# Side-chain replacements in a minibinder against a Lactiplantibacillus AAA family ATPase

Target sequence: MSNIKEAIRQINGSLPAGNNGSKVILFKTLARTNSEQTIIANLALMYARAGEKVLVLDTDFSSNAFKQAFGLKTKLGLSDYLSGGSSNVTGIIQAVSGENISIVCSGTLPVEDTAYLLGDPKMMSFMEKTNDKYDRVLINTAAYAANSSDEYLLEHADGVVIVQDLKAIKKMQMFSLLSMLDKRNAKVLGYISAKK

Starting binder, 79 residues: MEILSIGVFVRVNGKWLDVRIEVTVDEETNKILKEEQGVFSDEPATEEEKKKAREISAKAMKAGRKILEILASLGNKYQ

Predicted complex (target, then binder):
Amino acid sequence: MSNIKEAIRQINGSLPAGNNGSKVILFKTLARTNSEQTIIANLALMYARAGEKVLVLDTDFSSNAFKQAFGLKTKLGLSDYLSGGSSNVTGIIQAVSGENISIVCSGTLPVEDTAYLLGDPKMMSFMEKTNDKYDRVLINTAAYAANSSDEYLLEHADGVVIVQDLKAIKKMQMFSLLSMLDKRNAKVLGYISAKK
Amino acid sequence: MEILSIGVFVRVNGKWLDVRIEVTVDEETNKILKEEQGVFSDEPATEEEKKKAREISAKAMKAGRKILEILASLGNKYQ
């Protein structure tokens, strides 16, 4: 039975009083998993049904998962805005019917044309214009790669959650990711794994 | 059966310790059938090191257990 609002209140109530800094949560993976986007979508639903206004922001430019998962009409999104193909911030934000969730898809640009887009000043401007309109922002990112432009996003995230099937990776890869996040002073909240 | 895990990596005496809660979920009912908790590491860890890892991660694991419960109840609604 759905007592999800009460469960969310209990989770929030059991966190330290000063945990108001987890508004913007960035999700990171080492290797692409079947469950990553599903977990993020379900977390968005969790927060929205607890009464929060939620934004899901897809910065994995090779991804189409959120358009498909939420049945959205267009995949216009972040790459179109950042490249100058769409100048209207509200034009790339799509509301999910029946839920207090909005989605920014990764966009229509071929992935090979998306290098450096996350480092473009328009990305910071987008986040400054948009994030305060929401109670929770969930950011999907591409699988970890050294020297990725993802690093700019870490500076704007209040916390990082790792989503990874632990059996699909070598533990040295996980420790490398943890070391990089630590060097960047990222607040790692933990990890989530799903396996069937 | 679906297996959902939430955990925290904690560094103790130069070792990475994995403090984990794992639930087994009946995919037909979305009910948790089994819950296991543990501390894991590639390098041998003493019981004192494992105890410290649990202490450091205690608040995060309490919140994580509740998140697992919600994720289990939702199943794969958006898949």
């Amino acid at each position: 039975m759905s007592n999800i609002k009460e469960a969310i209140r209990q989770i929030n109530g059991s966190l330290p009083a000063g945990n108001n800094g987890s508004k913007v949560i960035l999700f990171k993976t080492l290797a692409r998993t079947n469950s990553e986007q599903t977990i993020i979508a379900n977390l968005a639903l969790m927060y929205a049904r607890a009464g929060e206004k939620v934004l899901v922001l897809d910065t994995d430019f090779s991804s189409n998962a959120f358009k498909q998962a939420f049945g959205l009409k267009t995949k216009l999104g972040l790459s179109d805005y950042l490249s100058g193909g769409s100048s209207n911030v509200t034009g790339i934000i799509q509301a999910v019917s029946g839920e207090n969730i909005s989605i920014v898809c990764s966009g229509t640009l071929p992935v090979e044309d998306t290098a450096y887009l996350l480092g473009d000043p328009k990305m910071m401007s987008f986040m400054e214009k948009t994030n305060d309109k929401y109670d929770r922002v969930l950011i999907n990112t591409a699988a970890y790669a050294a020297n990725s432009s993802d690093e700019y996003l870490l500076e704007h995230a209040d916390g990082v959650v790792i989503v990874q099937d632990l059996k699909a990776i070598k533990k040295m890869q996980m420790f490398s990711l943890l070391s990089m996040l630590d060097k960047r002073n990222a607040k790692v909240l933990g990890y989530i794994s799903a396996k069937k | 059966m679906e297996i959902l895990s939430i955990g925290v990596f904690v560094r103790v005496n130069g070792k990475w310790l994995d403090v984990r809660i794992e639930v087994t979920v009946d995919e037909e009912t979305n009910k948790i059938l089994k819950e296991e908790q543990g501390v894991f590491s590639d390098e041998p860890a003493t019981e004192e090191e494992k105890k410290k890892a649990r202490e450091i991660s205690a608040k995060a694991m309490k919140a994580g257990r509740k998140i697992l419960e919600i994720l289990a109840s939702l199943g794969n609604k958006y898949q």

In the starting model, the binder's first strand paired with the target's strand at Y191 to K195. Its second strand reached target F175, L178 and Y191, while its helix and tail lay along a mostly helical surface including I11, N42, L45 and M46. All structures and binding outcomes here were computed, and none was measured.

## 1. K to N at position 66

After K to N at position 66, the binder was predicted to hold the target about as tightly as the parent, the best design so far. This helix residue lost contact with target Q10 but kept I11, suggesting that lysine's extra reach mattered little. The parent stayed.

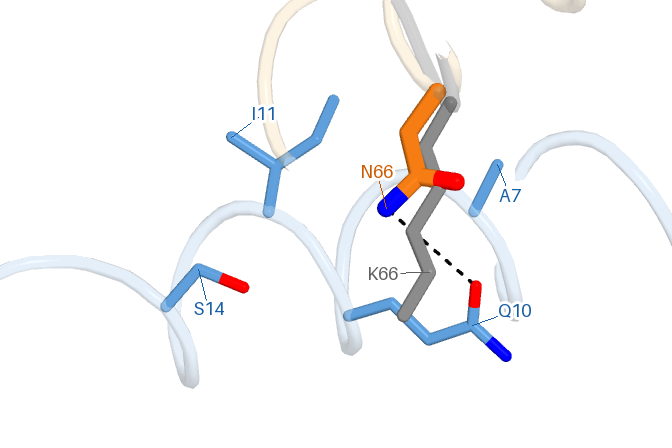
K to N at binder position 66 near target A7, Q10, I11 and S14, with the old side chain gray, the new one orange and the target blue. In every panel, a dashed line is a polar contact in that particular model; a bond that most other predictions lack is treated as absent in the text.

## 2. I to A at position 6

The computed verdict on I to A at position 6 was improved binding. In the first strand, isoleucine had rested against target I192, whereas alanine only grazed Y191 and I192. Binder F9 gained target F175, and binder L71 lost I192. A smaller side chain may have let the paired strands settle more comfortably. This became the parent.

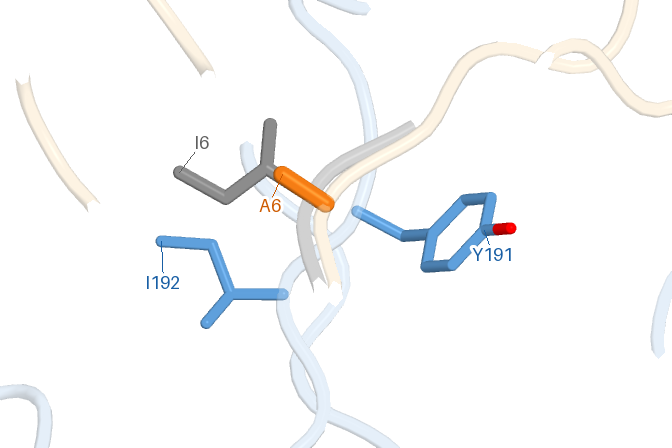
I to A at binder position 6, with target Y191 and I192.

## 3. L to D at position 74

According to the prediction, L to D at position 74 made binding far worse. The helix leucine had leaned on target N42, but aspartate found no stable partner. The binder shifted, and its F9 lost target M174, F175 and L178. A charge was probably costly beside this largely nonpolar surface. The replacement was dropped.

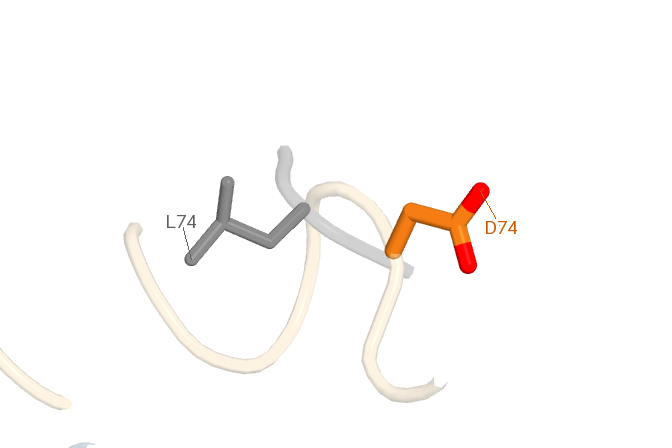
L to D at binder position 74, with the old binder laid onto the new pose and no target residue close enough to draw.

## 4. I to T at position 3 and N to S at position 76

Introducing I to T at position 3 and N to S at position 76 gave looser predicted binding. Strand residue 3 kept its backbone hydrogen bond to target K195. Loop residue 76 lost its faint contact with target T38 and K196, and binder E2 also lost K196. Neither replacement could be blamed alone, and neither was kept.

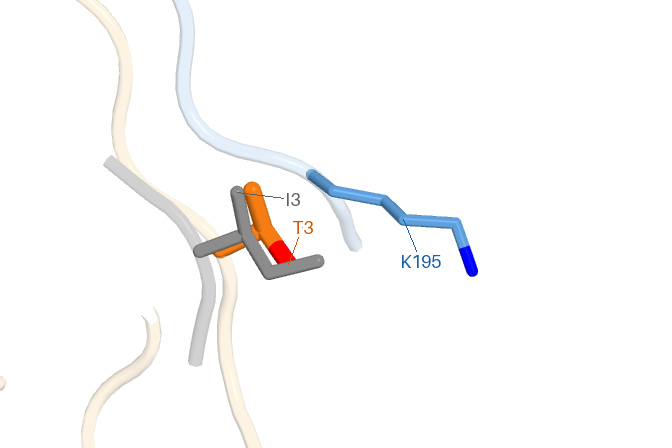
I to T at binder position 3, with target K195.

## 5. D to S at position 18

For D to S at position 18, the computed call was stronger binding. Serine preserved the second strand's hydrogen bond to target Y191. Binder R20 switched from hydrogen bonding with that ring to lying against it, and binder E22 gained a salt bridge to target K167. A small, neutral partner may have suited Y191 better. This became the parent.

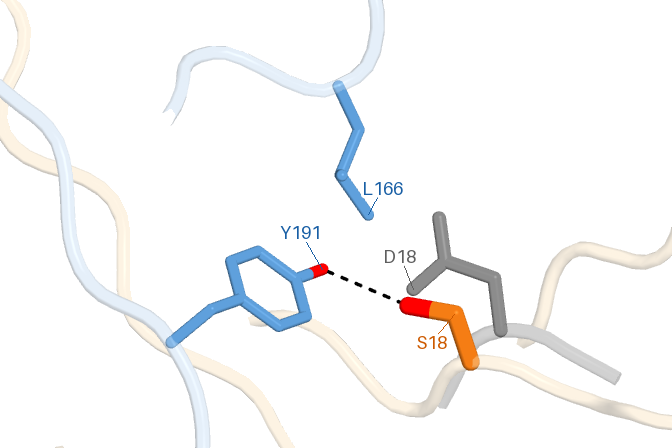
D to S at binder position 18, with target L166 and Y191.

## 6. K to Y at position 77

After K to Y at position 77, the modelled grip was looser than the parent's. The tail lysine had touched target L45, bonded to N42 through its backbone and formed a salt bridge with E99, despite the positive R49 nearby. Tyrosine kept only L45, so the lost polar contacts were the likely cost. Lysine stayed.

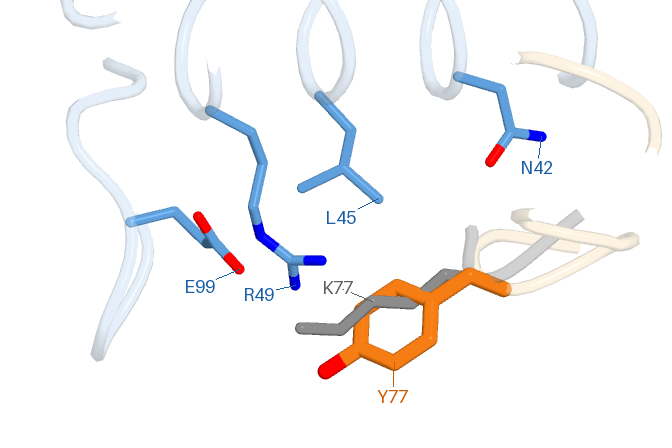
K to Y at binder position 77, with target N42, L45, R49 and E99.

## 7. N to E at position 76

The predicted verdict on N to E at position 76 was weaker binding. This loop residue traded contact with target T38 for a salt bridge to K196, while binder E27 lost its own bridge to that lysine. The new charge pair apparently just displaced an existing one, and it was not kept.

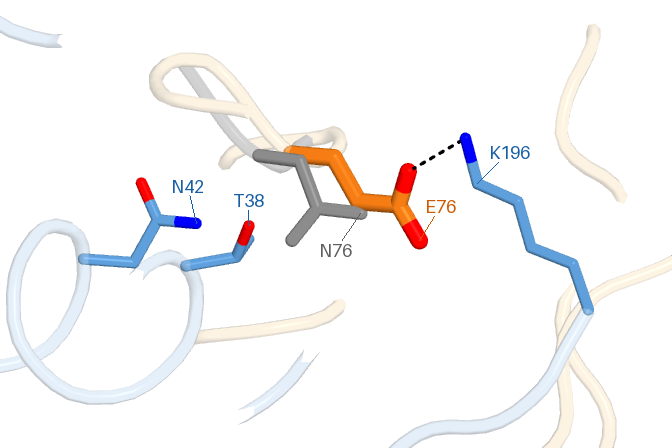
N to E at binder position 76, with target T38, N42 and K196.

## 8. A to L at position 6

The variant with A to L at position 6 was predicted to bind worse than the parent. Leucine only brushed target Y191 and I192, as alanine had, while the binder's helix lost contact with target I11, S14 and L15. Since isoleucine had also done worse than alanine, bulk here probably hindered the fit. Alanine stayed.

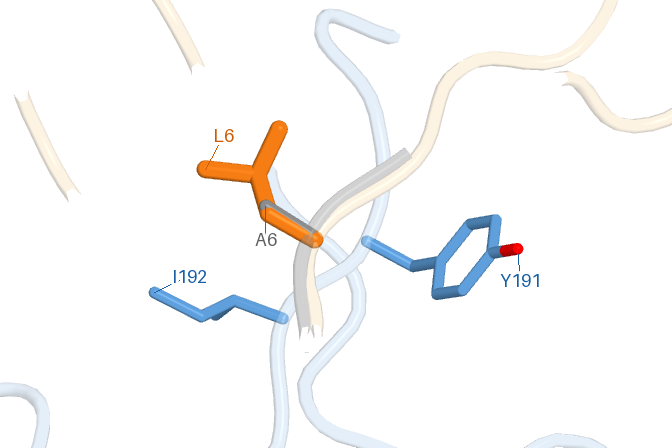
A to L at binder position 6, with target Y191 and I192.

## 9. L to T at position 71

Introducing L to T at position 71 gave far looser predicted binding. The helix leucine had nestled against target N42 and L43. With the shorter, more polar threonine, the binder could not be placed reliably, so the new contacts were unknown. Leucine, probably an anchor, was retained.

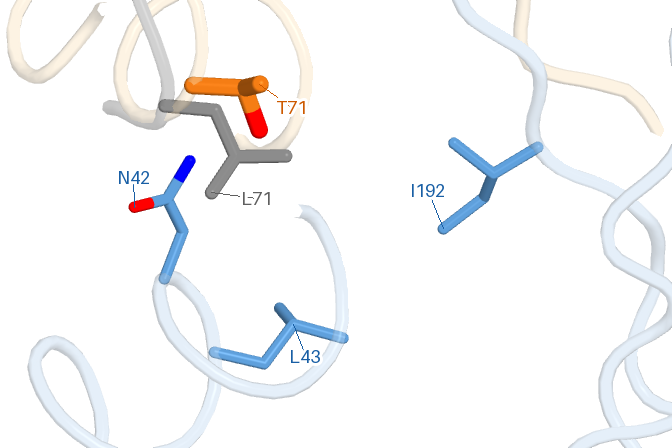
L to T at binder position 71, with target N42, L43 and I192.

## 10. S to N at position 5 and F to M at position 9

For S to N at position 5 with F to M at position 9, the computed call was weakened binding. Both lay in the first strand. Asparagine added hydrogen bonds to target S193, but methionine kept only L166 from the ring's patch of target L166, M174, L178 and Y191. That loss plausibly outweighed the gain, though neither replacement was tested alone. Both were dropped.

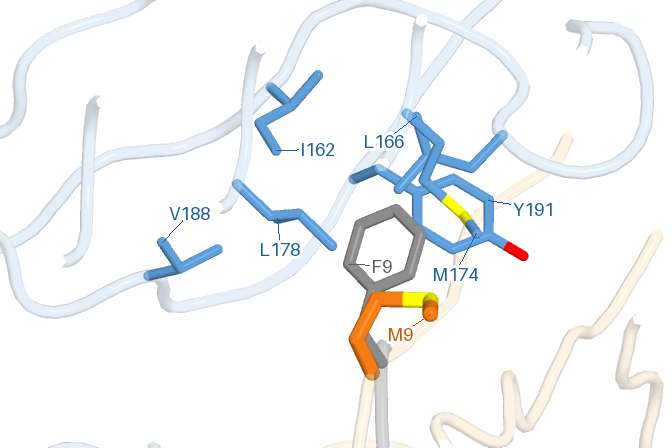
F to M at binder position 9, with target I162, L166, M174, L178, V188 and Y191.

## 11. K to Q at position 77

After K to Q at position 77, the binder was expected to hold on more loosely. Like tyrosine, glutamine kept target L45 but lost N42 and E99, and binder Y78 also lost its backbone bond to N42. Both neutral replacements had now done worse, pointing to the value of the positive charge. Lysine stayed.

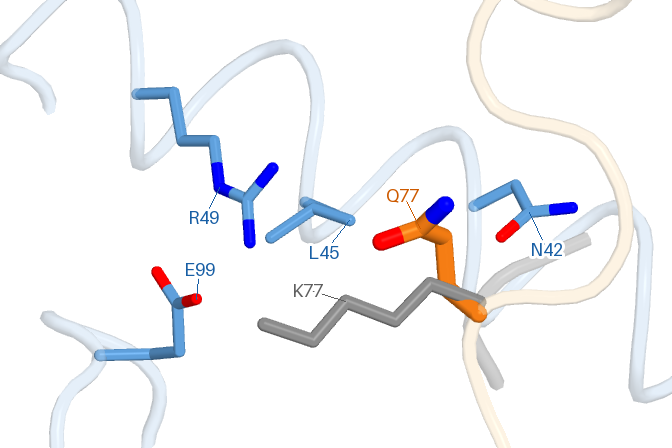
K to Q at binder position 77, with target N42, L45, R49 and E99.

## 12. L to N at position 74 and Y to A at position 78

The computed verdict on L to N at position 74 with Y to A at position 78 was much weaker binding. Residue 74 exchanged target L45 and M46 for a hydrogen bond to N42. In the tail, tyrosine had covered target L45, A69 and F70, whereas alanine touched only T38. The binder shifted, probably through lost hydrophobic packing, though the two effects could not be separated. The parent stayed.

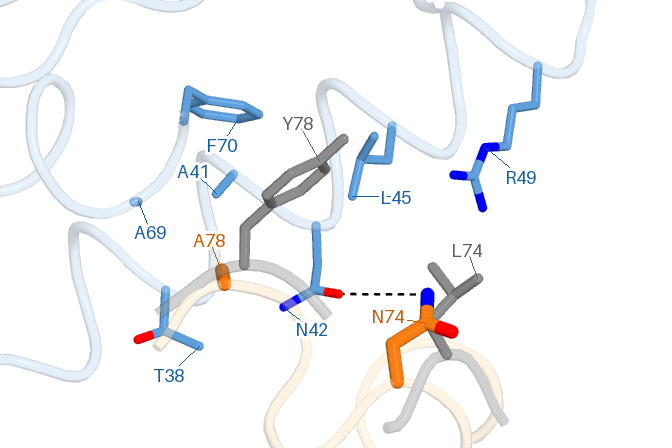
L to N at binder position 74 and Y to A at 78, with target T38, A41, N42, L45, R49, A69 and F70.

## 13. I to E at position 3

According to the prediction, I to E at position 3 bound worse than the parent. The strand's backbone bond to target K195 survived, but glutamate formed no salt bridge there, and binder E27 lost its bridge to target K196. The contacts offered no clear explanation. Isoleucine stayed.

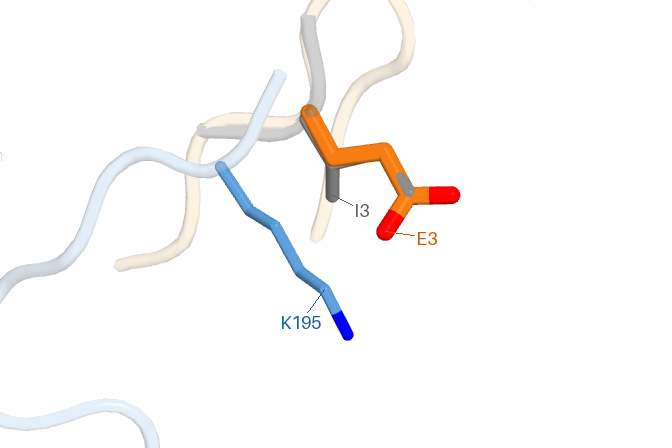
I to E at binder position 3, with target K195.

## 14. K to Q at position 59 and Q to L at position 79

Introducing K to Q at position 59 and Q to L at position 79 loosened predicted binding. Helix residue 59 nearly lost target S14, while the terminal leucine settled against T38, which glutamine had only skimmed. Binder A63 and I67 lost target L15 and M46 respectively, suggesting a less snug helix. Neither replacement was isolated or kept.

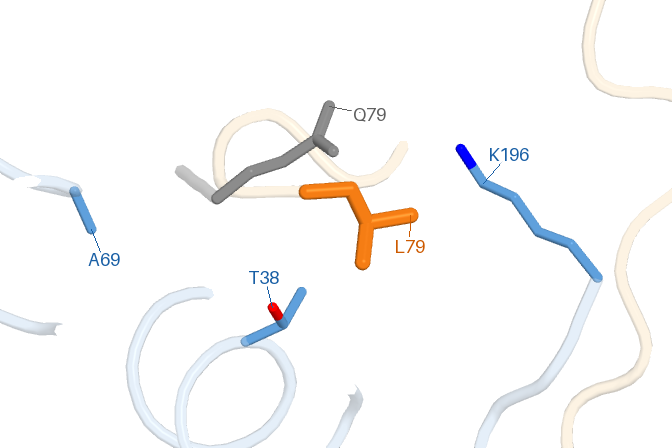
Q to L at binder position 79, with target T38, A69 and K196.

## 15. R to L at position 20 and Q to Y at position 79

For R to L at position 20 with Q to Y at position 79, the computed call was greatly weakened binding. In the second strand, leucine still touched target Y191 and removed a like charge near K167. The terminal tyrosine made only glancing contact with target T38 and A69. These contacts did not explain so large a drop, and the parent stayed.

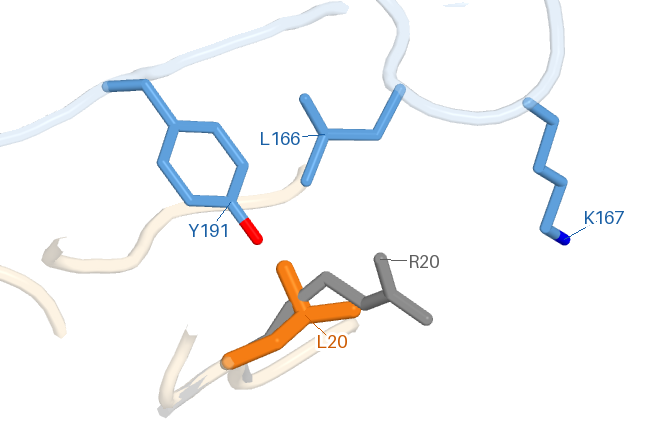
R to L at binder position 20, with target L166, K167 and Y191.

## 16. K to N at position 59 and G to W at position 64

After K to N at position 59 and G to W at position 64, the binder was predicted to hold on more tightly. Both sat in the helix. Residue 59 went from side-on packing to a backbone hydrogen bond with target S14. Where glycine had made no lasting contact, tryptophan reached target L15, V161, L189, G190 and I192 and hydrogen bonded to the L189 backbone. Filling that hydrophobic space plausibly helped, but only the pair was tested. Both entered the new parent.

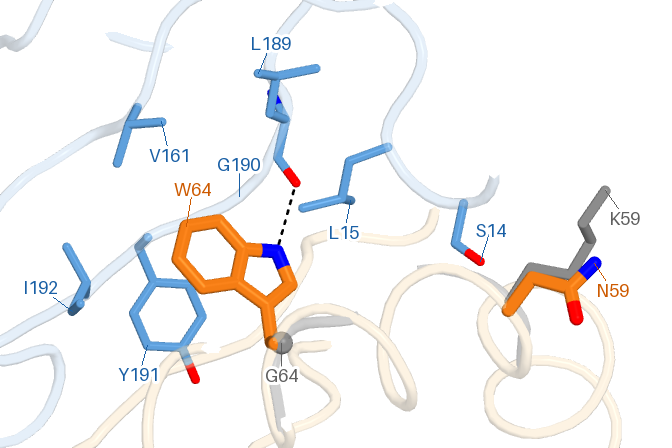
K to N at binder position 59 and G to W at 64, with target S14, L15, V161, L189, G190, Y191 and I192.

## 17. E to H at position 27

The predicted verdict on E to H at position 27 was steady binding. This loop residue lost its packing and salt bridge with target K196, so that pairing appeared dispensable, and its loss alone probably did not explain designs 7 and 13. The parent stayed.

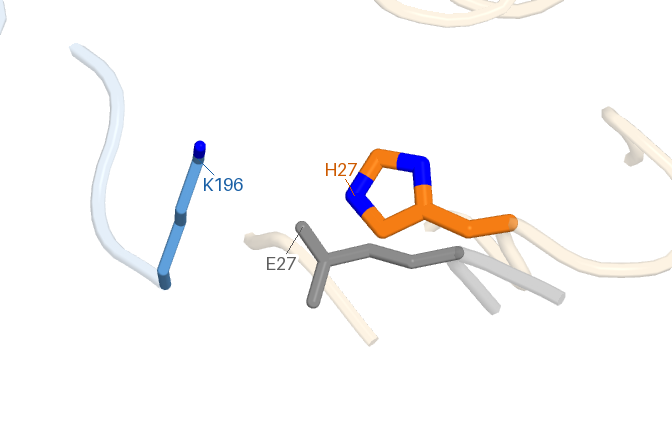
E to H at binder position 27, with target K196.

## 18. M to E at position 1

The variant with M to E at position 1 was predicted to bind about as well as the parent. Both side chains only grazed target K195 and K196, probably leaving the terminal charge too loosely placed to help. Methionine stayed.

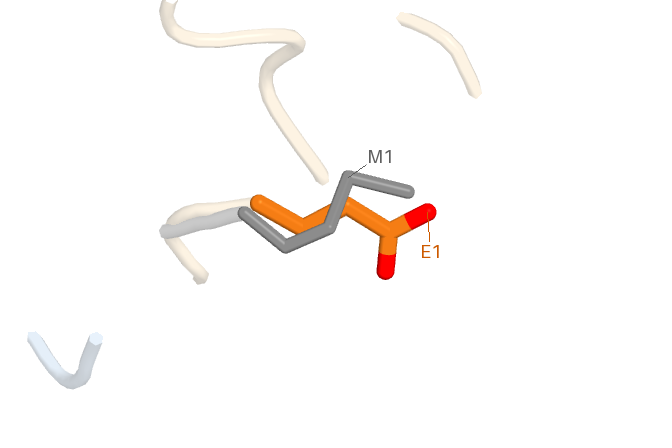
M to E at binder position 1, with no target residue close enough to draw.

## What this target wanted from a binder

Design 16 was the best overall, with a confidently modelled interface and far better predicted binding than the start. It carried I to A at position 6, D to S at 18, K to N at 59 and G to W at 64.

Final sequence: MEILSAGVFVRVNGKWLSVRIEVTVDEETNKILKEEQGVFSDEPATEEEKKKAREISANAMKAWRKILEILASLGNKYQ

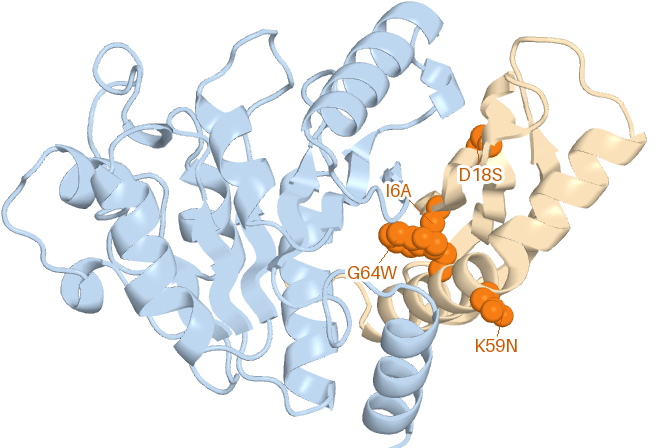
The final complex, with the target pale blue, the binder pale orange and side chains differing from the start as orange spheres.

The predictions favored a strand paired through binder positions 3, 5 and 7 with target K195, S193 and Y191, with isoleucine at 3, a small alanine at 6 and serine at 18 beside Y191. They favored leucines at binder 71 and 74 against target N42 to M46, and lysine at 77 near target E99. On evidence from paired replacements only, they also favored aromatic binder residues: F9 by target M174 and L178, W64 between L15 and I192, and Y78 by L45 and F70.

Binder positions 1, 27 and 66 tolerated the replacements tried. The predictions argued against bulk at 6, polar residues at 71 or 74, a neutral residue at 77, glutamate at 3 or 76, and giving up hydrophobic packing for extra hydrogen bonds.